The target is a TonB C-terminal domain-containing protein from Novosphingobium.

Target sequence: MVCRPAGLGLTGTVRLAFRLDETGAPTHAQVVGPSGMAMLDRAALQALRRAAPFPAPPEDMRPGIEDFEVEIRFG

Starting antibody Fv, numbered sequentially along each chain: VH: EVKLVESGGDLVKPGGSLKLSCAASGFTFSDYKMSWVRQTPDKRLEWVATIYQDGSNTYYPDSVKGRFTISRDNAKNTLYLQIDSLKSEDTAIYFCARNYFLIRIAYWGQGTSVTVSS VL: DIVMTQSPATLSVTPGDRVSLSCRASQTVDDQLHWYQQKSHESPRLLIKFASELASGIPSRFSGSGSGSDFTLSINSVEPEDVGVYYCQNDEYVPPTFGGGTKLEIK

The two are predicted to dock like this:
Amino acid sequence: MVCRPAGLGLTGTVRLAFRLDETGAPTHAQVVGPSGMAMLDRAALQALRRAAPFPAPPEDMRPGIEDFEVEIRFG
Amino acid sequence: EVKLVESGGDLVKPGGSLKLSCAASGFTFSDYKMSWVRQTPDKRLEWVATIYQDGSNTYYPDSVKGRFTISRDNAKNTLYLQIDSLKSEDTAIYFCARNYFLIRIAYWGQGTSVTVSS
Amino acid sequence: DIVMTQSPATLSVTPGDRVSLSCRASQTVDDQLHWYQQKSHESPRLLIKFASELASGIPSRFSGSGSGSDFTLSINSVEPEDVGVYYCQNDEYVPPTFGGGTKLEIK
Repeated sequence: MVCRPAGLGLTGTVRLAFRLDETGAPTHAQVVGPSGMAMLDRAALQALRRAAPFPAPPEDMRPGIEDFEVEIRFG
Repeated sequence: EVKLVESGGDLVKPGGSLKLSCAASGFTFSDYKMSWVRQTPDKRLEWVATIYQDGSNTYYPDSVKGRFTISRDNAKNTLYLQIDSLKSEDTAIYFCARNYFLIRIAYWGQGTSVTVSS
Repeated sequence: DIVMTQSPATLSVTPGDRVSLSCRASQTVDDQLHWYQQKSHESPRLLIKFASELASGIPSRFSGSGSGSDFTLSINSVEPEDVGVYYCQNDEYVPPTFGGGTKLEIK
């Protein structure tokens, strides 16, 4: 996922971990790979939440396998 | 009932090594991420490692990265922490912990004591 | 790393008192703030998750509030069994970090 912060021109990469609820909204999101810049890490969390809803995982998916990771690149 | 029992803590000299073990029971071990958290003598708590269910991903803070290695044997329901190049700052009680979802700590073992002293 | 600052360091109370323990994060952690209780000679136990949600089996005299960077743990009527150290912890950012703890003791 590639995102651009408005008006700043900053670059960096943020890795997020999260789960989805039954509506496809991210829950329990965590910054597991911070960019080194707090502003980009916050922007990544907001981008994940704005991208909802995601496709809901299949009901037969095993517990713990529902953990998703995404890398969000700015710039 | 979830049960986590740590072992392997000892008195060691700086520069030494230890391998800690955590025996897990009361749940399907391979379904859960696991962590190690330590409590230093001043009672501060510090997360030191997390490992994913299949062992594919591991995470460490900078203070231990390169010296500590978390691993697991799902066939034996056992979590490990290899601690190398020990420093006096590593003196702590080390708790095995079961993560609730991602990197969240829900269940704690009783701890095993590591003392690093000349 | 997110610095979690707890105050006061020690809180001496009489049974029945209402008490509040403070936790401040160095930047917003939204609601991903959890509270743990550690009694003497025991490992920590999860008390409150997501700032305000009571963990399973925790008495209703405990409650949590706050969001962003300022959080409060409240005990509406302290009981002698509540003696221990209380820690807040963020898990929105790796490394997940703990506050320094507030020791609750009976006068």

All structures and effects on binding are computed predictions, not measurements.

The first variant is VH Lys33Arg/Phe101Gln with VL Glu92Tyr. In the starting design, Lys33 forms a salt bridge with target Asp67, Phe101 lies against target Arg19 and His28, and Glu92 pairs with target Arg42 and Arg49 while touching Leu45. The variant scores below the start, which remains the running best. Arg33 adds a bridge to target Glu69, but Gln101 leaves His28. Tyr92 keeps Leu45 without the salt bridges, and VL Asp30 loses Arg42. Reduced cover of His28 or a poorly fitting ring at VL 92 may be responsible.

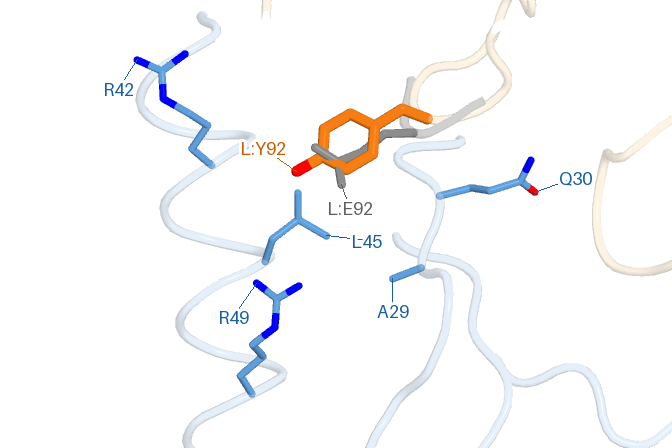
VL Glu92Tyr near target Arg42, Leu45 and Arg49, with the old side chain gray, the new one orange and target residues blue. Here and below, any dashes link polar atoms that lie close in one sampled model; the text follows the consensus of the predictions, so the two can differ.

In VH Tyr52Ala/Ile103Val, the original tyrosine rests on target Glu69 and hydrogen-bonds to it, while the isoleucine backbone bonds to target Gln30. By the model, binding is far less likely, and no reliable pose emerges. Valine retains the backbone groups, so removal of the tyrosine ring is the more plausible cause.

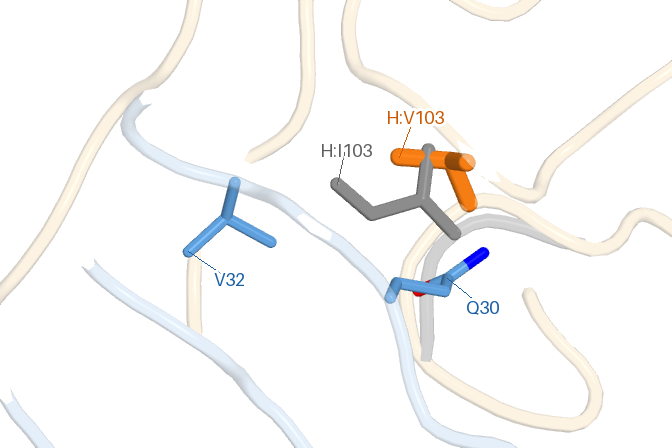
VH Ile103Val beside target Gln30 and Val32.

VH Tyr59Gly with VL Thr28Gln replaces a tyrosine that covers target Val32 and bonds to Glu69, and a threonine that touches target Arg42. The pair scores far below the running best. Its placement is uncertain, but glycine would be expected to uncover Val32 and loosen the binder's backbone.

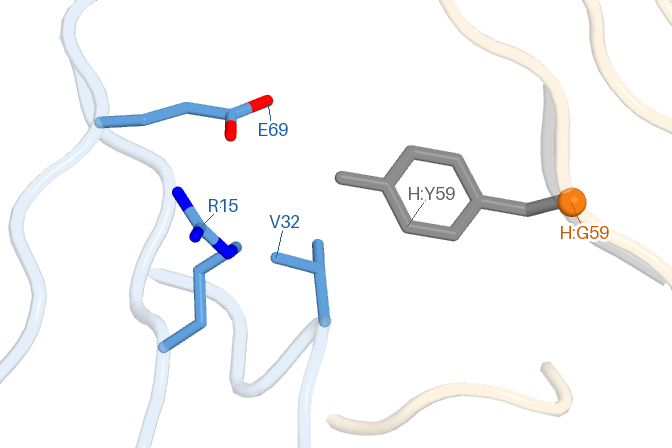
VH Tyr59Gly superimposed on the earlier pose, with target Arg15, Val32 and Glu69.

VH Lys33Tyr/Tyr52Phe with VL Asp30His alters the partners of target Asp67, Glu69 and the Arg42 and Arg49 pair, respectively. This variant underperforms badly in silico and has no dependable pose. It removes charged groups and a hydroxyl together, so a cumulative loss of polar pairing is a reasonable guess.

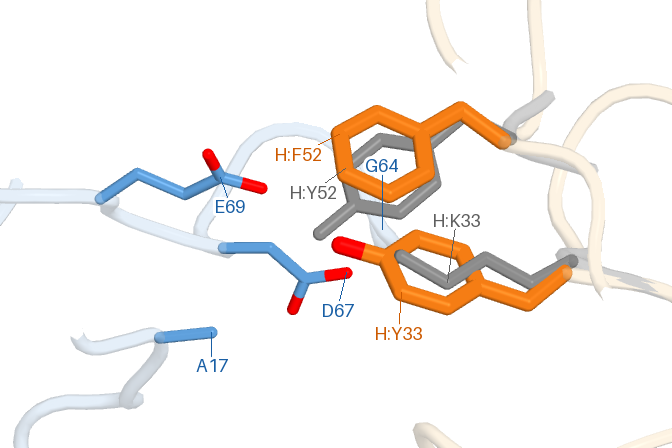
VH Lys33Tyr/Tyr52Phe superimposed on the earlier pose, near target Asp67 and Glu69.

VH Tyr59Met with VL Gln32Ile changes the tyrosine over target Val32 and Glu69, and a glutamine that leans on target His28 and bonds to the Ala29 backbone. It scores level with the running best and is not carried forward. Met59 only grazes Val32, Ile32 stays against His28, and their hydrogen bonds disappear. Elsewhere, VH Asp31 engages target Arg62 and Ile65, and VL Asp91 gains a bond to target Gln30. The lost bonds seem either dispensable or offset by these gains.

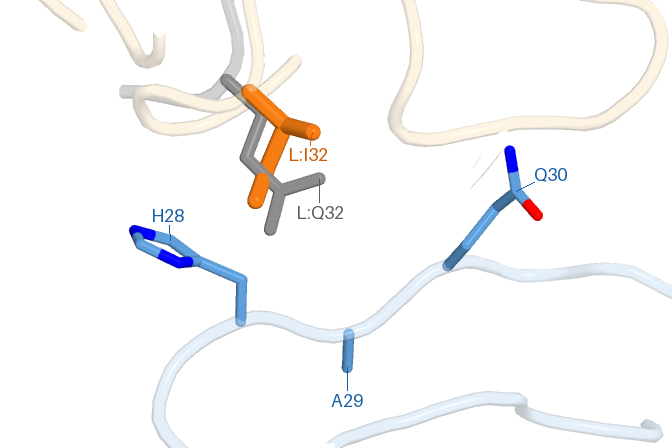
VL Gln32Ile beside target His28, Ala29 and Gln30.

VH Tyr52Gly comes with VL Asp91Leu/Tyr93Arg. Tyr52 meets target Glu69, the Asp91 backbone bonds to target Gln30, and Tyr93 rests on target Val31. The model rates binding far less likely and cannot settle the complex. Lost aromatic packing may contribute, as may repulsion between the new arginine and nearby target Arg42.

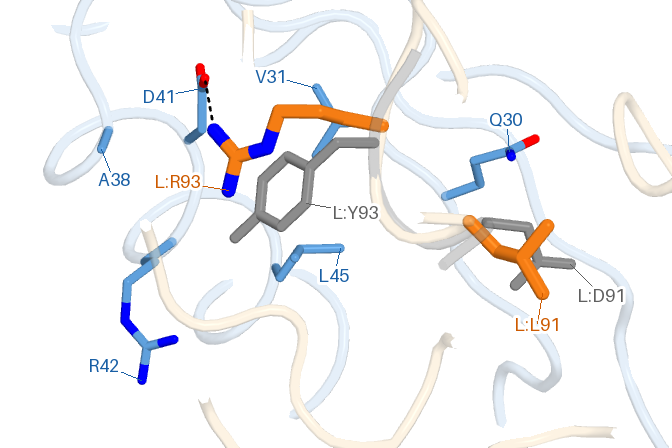
VL Asp91Leu/Tyr93Arg with target Gln30, Val31, Asp41, Arg42 and Leu45.

VH Tyr52Arg/Tyr59Ile with VL Tyr93Leu exchanges the tyrosines lying on target Glu69, Val32 and Val31, respectively. The result scores below the running best, with its contacts unresolved. Although arginine could pair with glutamate and aliphatic groups suit valine, these side chains may not reproduce the fit of flat rings.

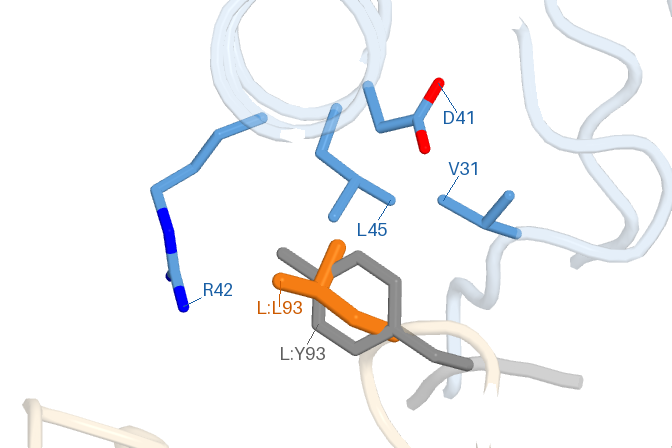
VL Tyr93Leu among target Val31, Asp41, Arg42 and Leu45.

In VL Thr28Leu/Phe50His/Val94Ile, the original Thr28 touches target Arg42, Phe50 meets target His28, and Val94 sits against target Val31 and Val32, bonding backbone to backbone with Val31. The variant underperforms in silico. No trustworthy geometry shows why, though a more polar ring at 50 or crowding at 94 could play a part.

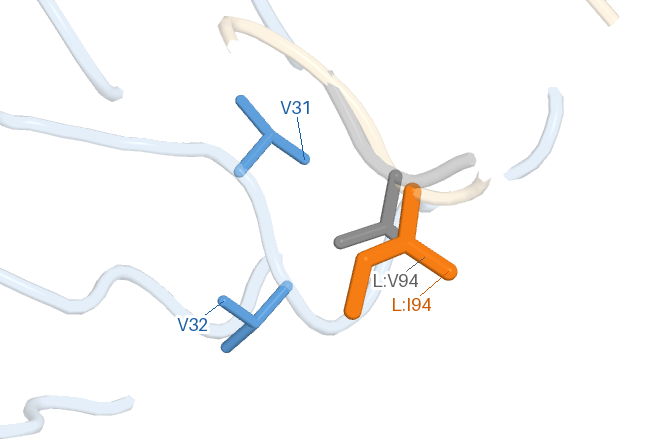
VL Val94Ile beside target Val31 and Val32.

VH Leu102Thr is paired with VL Glu92Phe. Leu102 nestles among target Ala17, Phe18, Gln30 and Asp67, while Glu92 bridges target Arg42 and Arg49 next to Leu45. Binding is less likely, by the model. Thr102 reaches only target Ala17 and Val32, and Phe92 keeps Leu45 but cannot form salt bridges. VH Tyr59 leaves Val32 and VL Asp30 leaves Arg42, despite gains at target Arg62, Gln30 and Asp41. Threonine probably fills the leucine's site poorly, although the ring at 92 may share the blame.

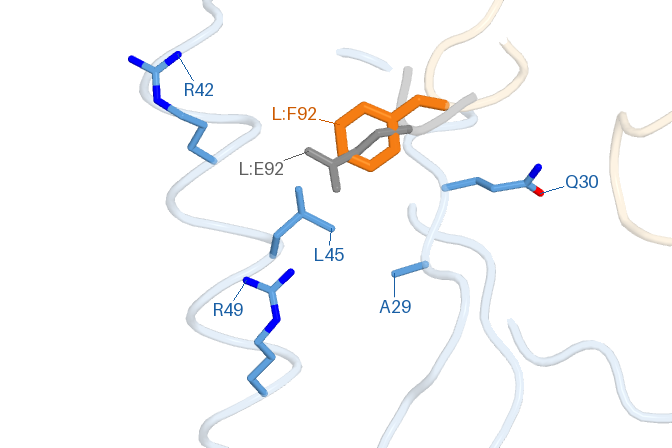
VL Glu92Phe near target Arg42, Leu45 and Arg49.

VH Asn57Phe with VL Asp30Tyr/Asp91Gln affects, in that order, a hydrogen bond to target Glu69, salt bridges to target Arg42 and Arg49, and a backbone bond to target Gln30. It scores far below the running best. With no credible pose, added bulk cannot be separated from lost negative charge as the cause.

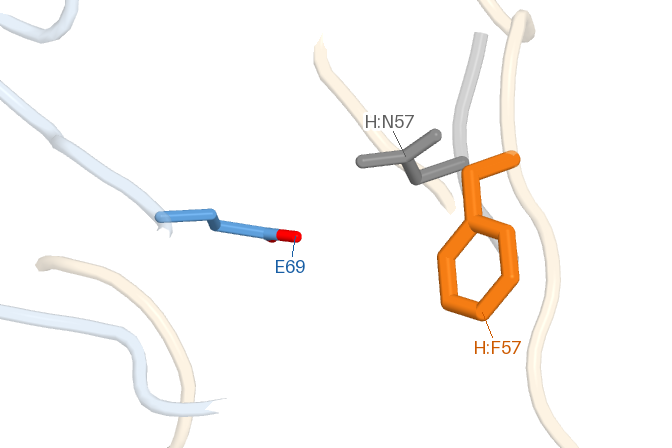
VH Asn57Phe superimposed on the earlier pose, beside target Glu69.

VL Asp30Ser/Asp91Trp changes the same aspartates, the partners of target Arg42 and Arg49 and of target Gln30. In silico it underperforms by a wide margin, and its orientation is unclear. Every variant so far that replaces Asp91 falls steeply, hinting that this small acidic side chain supports the loop, though it is never changed alone.

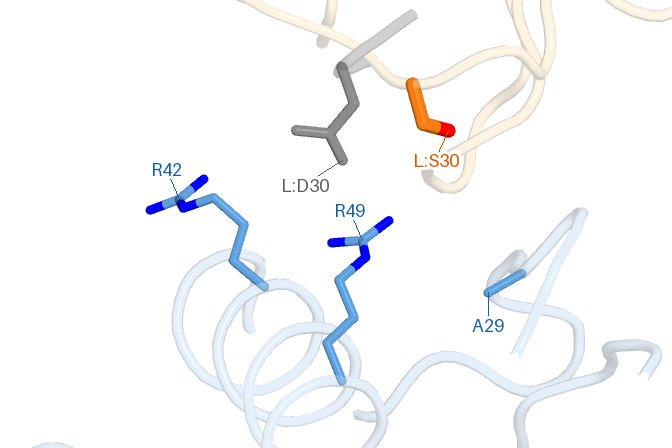
VL Asp30Ser with target Ala29, Arg42 and Arg49.

VH Phe101Leu/Leu102Ser comes with VL Asp91Gln. Phe101 covers target Arg19 and His28, Leu102 sits by target Ala17 and Phe18, and the Asp91 backbone holds target Gln30. The model finds this variant far less likely to bind and gives it no firm placement. A small polar residue at 102 and the loss of Asp91 both echo earlier setbacks, so the effect of Leu101 cannot be read here.

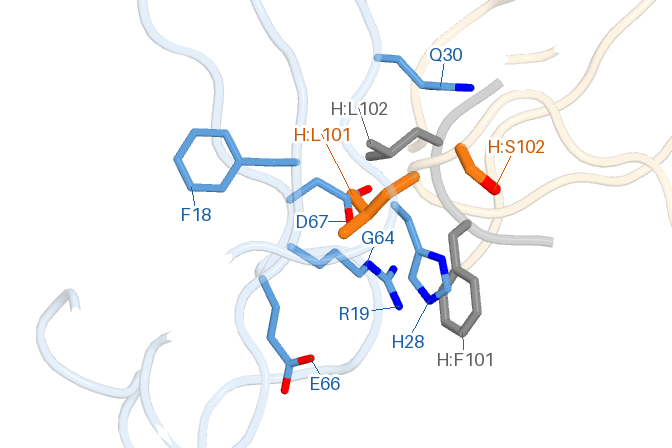
VH Phe101Leu/Leu102Ser superimposed on the earlier pose, among target Phe18, Arg19, His28, Gln30 and Asp67.

VH Asp31Trp with VL Phe50Gln replaces an aspartate that just brushes target Pro63 and a ring resting on target His28. The variant scores far below the running best, without a well-defined complex. Tryptophan may crowd the target loop, or His28 may need its aromatic neighbour.

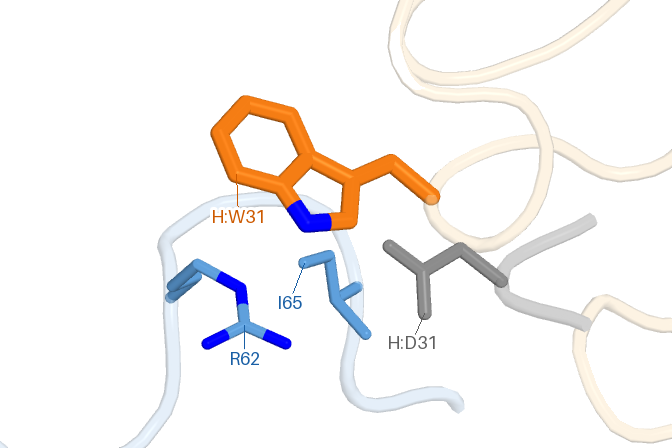
VH Asp31Trp near target Arg62 and Ile65.

VH Lys33Arg/Tyr52Arg/Tyr59His changes the lysine paired with target Asp67 and the tyrosines bonded to target Glu69. It underperforms in silico, and its contacts cannot be assigned. Adding positive charge opposite this acidic patch is apparently not enough, perhaps because shape matters too and target Arg15 lies close by.

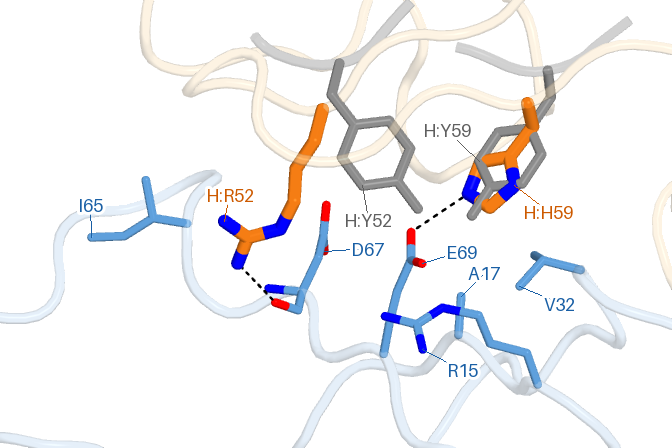
VH Tyr52Arg/Tyr59His with target Arg15, Val32, Asp67 and Glu69.

VH Tyr100Asp is combined with VL Glu92Leu. Tyr100 has no persistent target contact, whereas Glu92 bridges target Arg42 and Arg49, touches Leu45 and shares a backbone hydrogen bond with Val31. This variant scores above the start and becomes the running best, with both replacements carried forward. The Asp100 backbone bonds to target Arg19, and Leu92 keeps Val31 and Leu45 while giving up the salt bridges. VH Asp31 now pairs with target Arg62, VH Leu102 reaches target Ala29, and VL Asp31 bonds to target His28. Leucine may fit against Leu45 better than the rings tried earlier, and aspartate may suit the positive surroundings of Arg19, but neither can be credited separately.

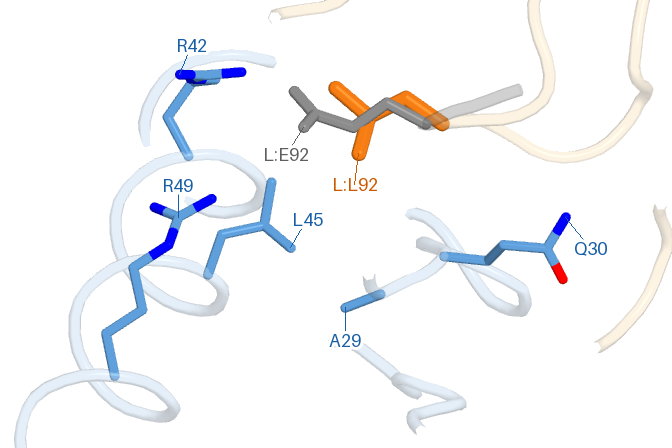
VL Glu92Leu near target Arg42, Leu45 and Arg49.

On that background comes VH Phe101Leu with VL Asp30Phe/Asp31Asn. Phe101 lies on target Arg19 and His28, Asp30 pairs with target Arg42, and VL Asp31 bonds to His28. The variant outperforms the running best in silico and takes its place, keeping all three replacements. The pose shifts: Leu101 retains Arg19 and meets target Gly64, Glu66 and Asp67, while Phe30 and Asn31 only skim target Arg49 and His28, respectively. In VH, Asp31 gains target Ile65, Lys33 bridges to target Glu69, and Tyr52 bonds to target Arg15. Meanwhile VH Tyr59 loses its bond to Glu69, and Leu102 and Ile103 lose packing against target Ala29 and Gln30. Releasing the polar VL contacts may let VH settle against the target's acidic stretch, with leucine adapting to the loop there.

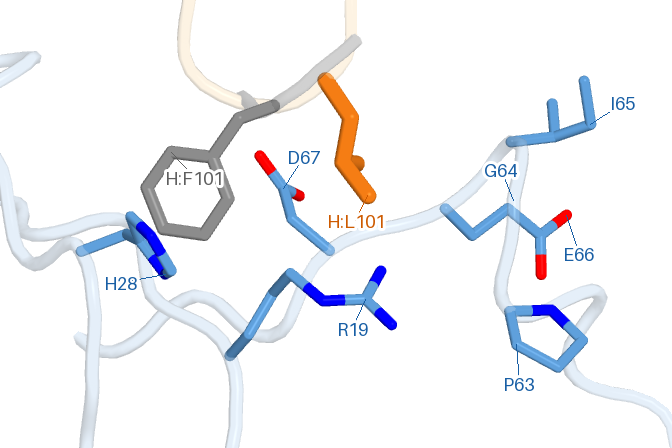
VH Phe101Leu among target Arg19, His28, Gly64, Glu66 and Asp67.

VH Leu101His/Arg104His replaces the leucine between target Arg19 and that loop, and an arginine now bonded to the target Val31 backbone. By the model, binding becomes far less likely. His101 makes only a backbone hydrogen bond to Arg19, and His104 finds no lasting partner. Histidine is probably too polar to pack like leucine and too short to reach like arginine.

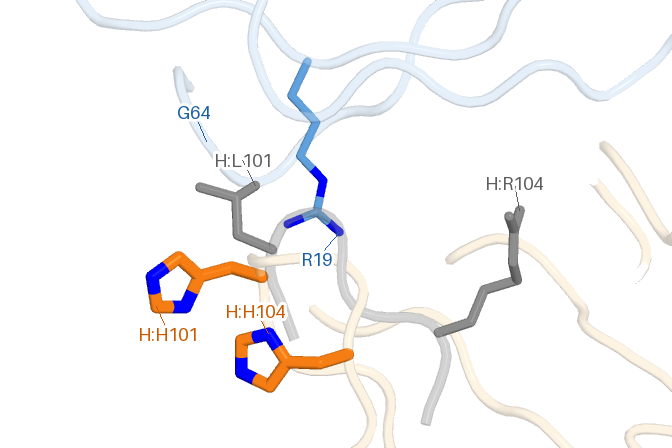
VH Leu101His/Arg104His near target Arg19 and Gly64, with the earlier binder superimposed on the new pose.

VH Leu101His also appears with VL Gln32Phe/Val94Phe. Leu101 adjoins target Arg19 and the Gly64 loop, Gln32 bonds to the backbone of target His28 and Ala29, and Val94 touches target Val31, Val32 and Pro34. The combination scores far below the running best and yields no reliable pose. His101 is again a suspect, and the phenylalanines may be too bulky for these close contacts.

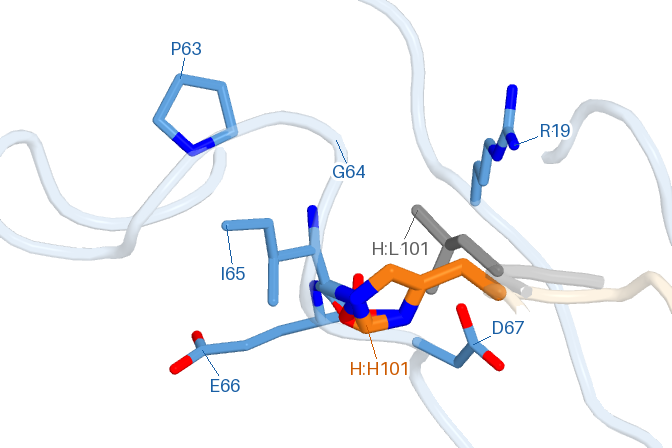
VH Leu101His with target Arg19, Gly64, Glu66 and Asp67.

The best design overall carries VH Tyr100Asp/Phe101Leu and VL Asp30Phe/Asp31Asn/Glu92Leu. It scores far above the start, and its interface is predicted with moderate confidence.

Final sequence: VH: EVKLVESGGDLVKPGGSLKLSCAASGFTFSDYKMSWVRQTPDKRLEWVATIYQDGSNTYYPDSVKGRFTISRDNAKNTLYLQIDSLKSEDTAIYFCARNDLLIRIAYWGQGTSVTVSS VL: DIVMTQSPATLSVTPGDRVSLSCRASQTVFNQLHWYQQKSHESPRLLIKFASELASGIPSRFSGSGSGSDFTLSINSVEPEDVGVYYCQNDLYVPPTFGGGTKLEIK

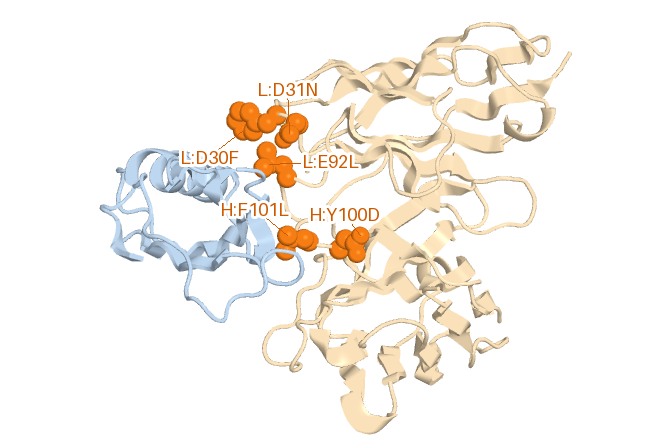
The whole final complex, with the target pale blue, the binder pale orange and side chains that differ from the start as orange spheres.

The predictions favor a binder that covers this target's exposed strands with closely fitting nonpolar side chains. VH Leu102 occupies the centre by target Ala17 and Phe18, and VH Leu101 lies between target Arg19 and the Gly64 loop. VL Leu92, Tyr93 and Val94 cover target Val31, Val32 and the helix at Leu45, while VL Phe50 supplies a ring for target His28. Hydrogen bonds involving backbone groups tie VL Gln32, Asp91 and Leu92 and VH Arg104 to the target stretch from His28 to Val31.

Charge pairing is favored mainly on the VH side, with Lys33 facing target Asp67 and Glu69, Asp31 facing target Arg62, and Tyr52 adding a ring and hydroxyl at Glu69. The salt bridges to target Arg42 and Arg49 appear expendable, and VH 59 seems to tolerate methionine. The predictions disfavor variants that replace VH Tyr52 or VL Asp91, put small polar residues at VH 102, histidine at VH 101 or glycine at VH 59, or add aromatic bulk at VL 92 or 94. Because every replacement comes in combination, these preferences at single positions remain inferences.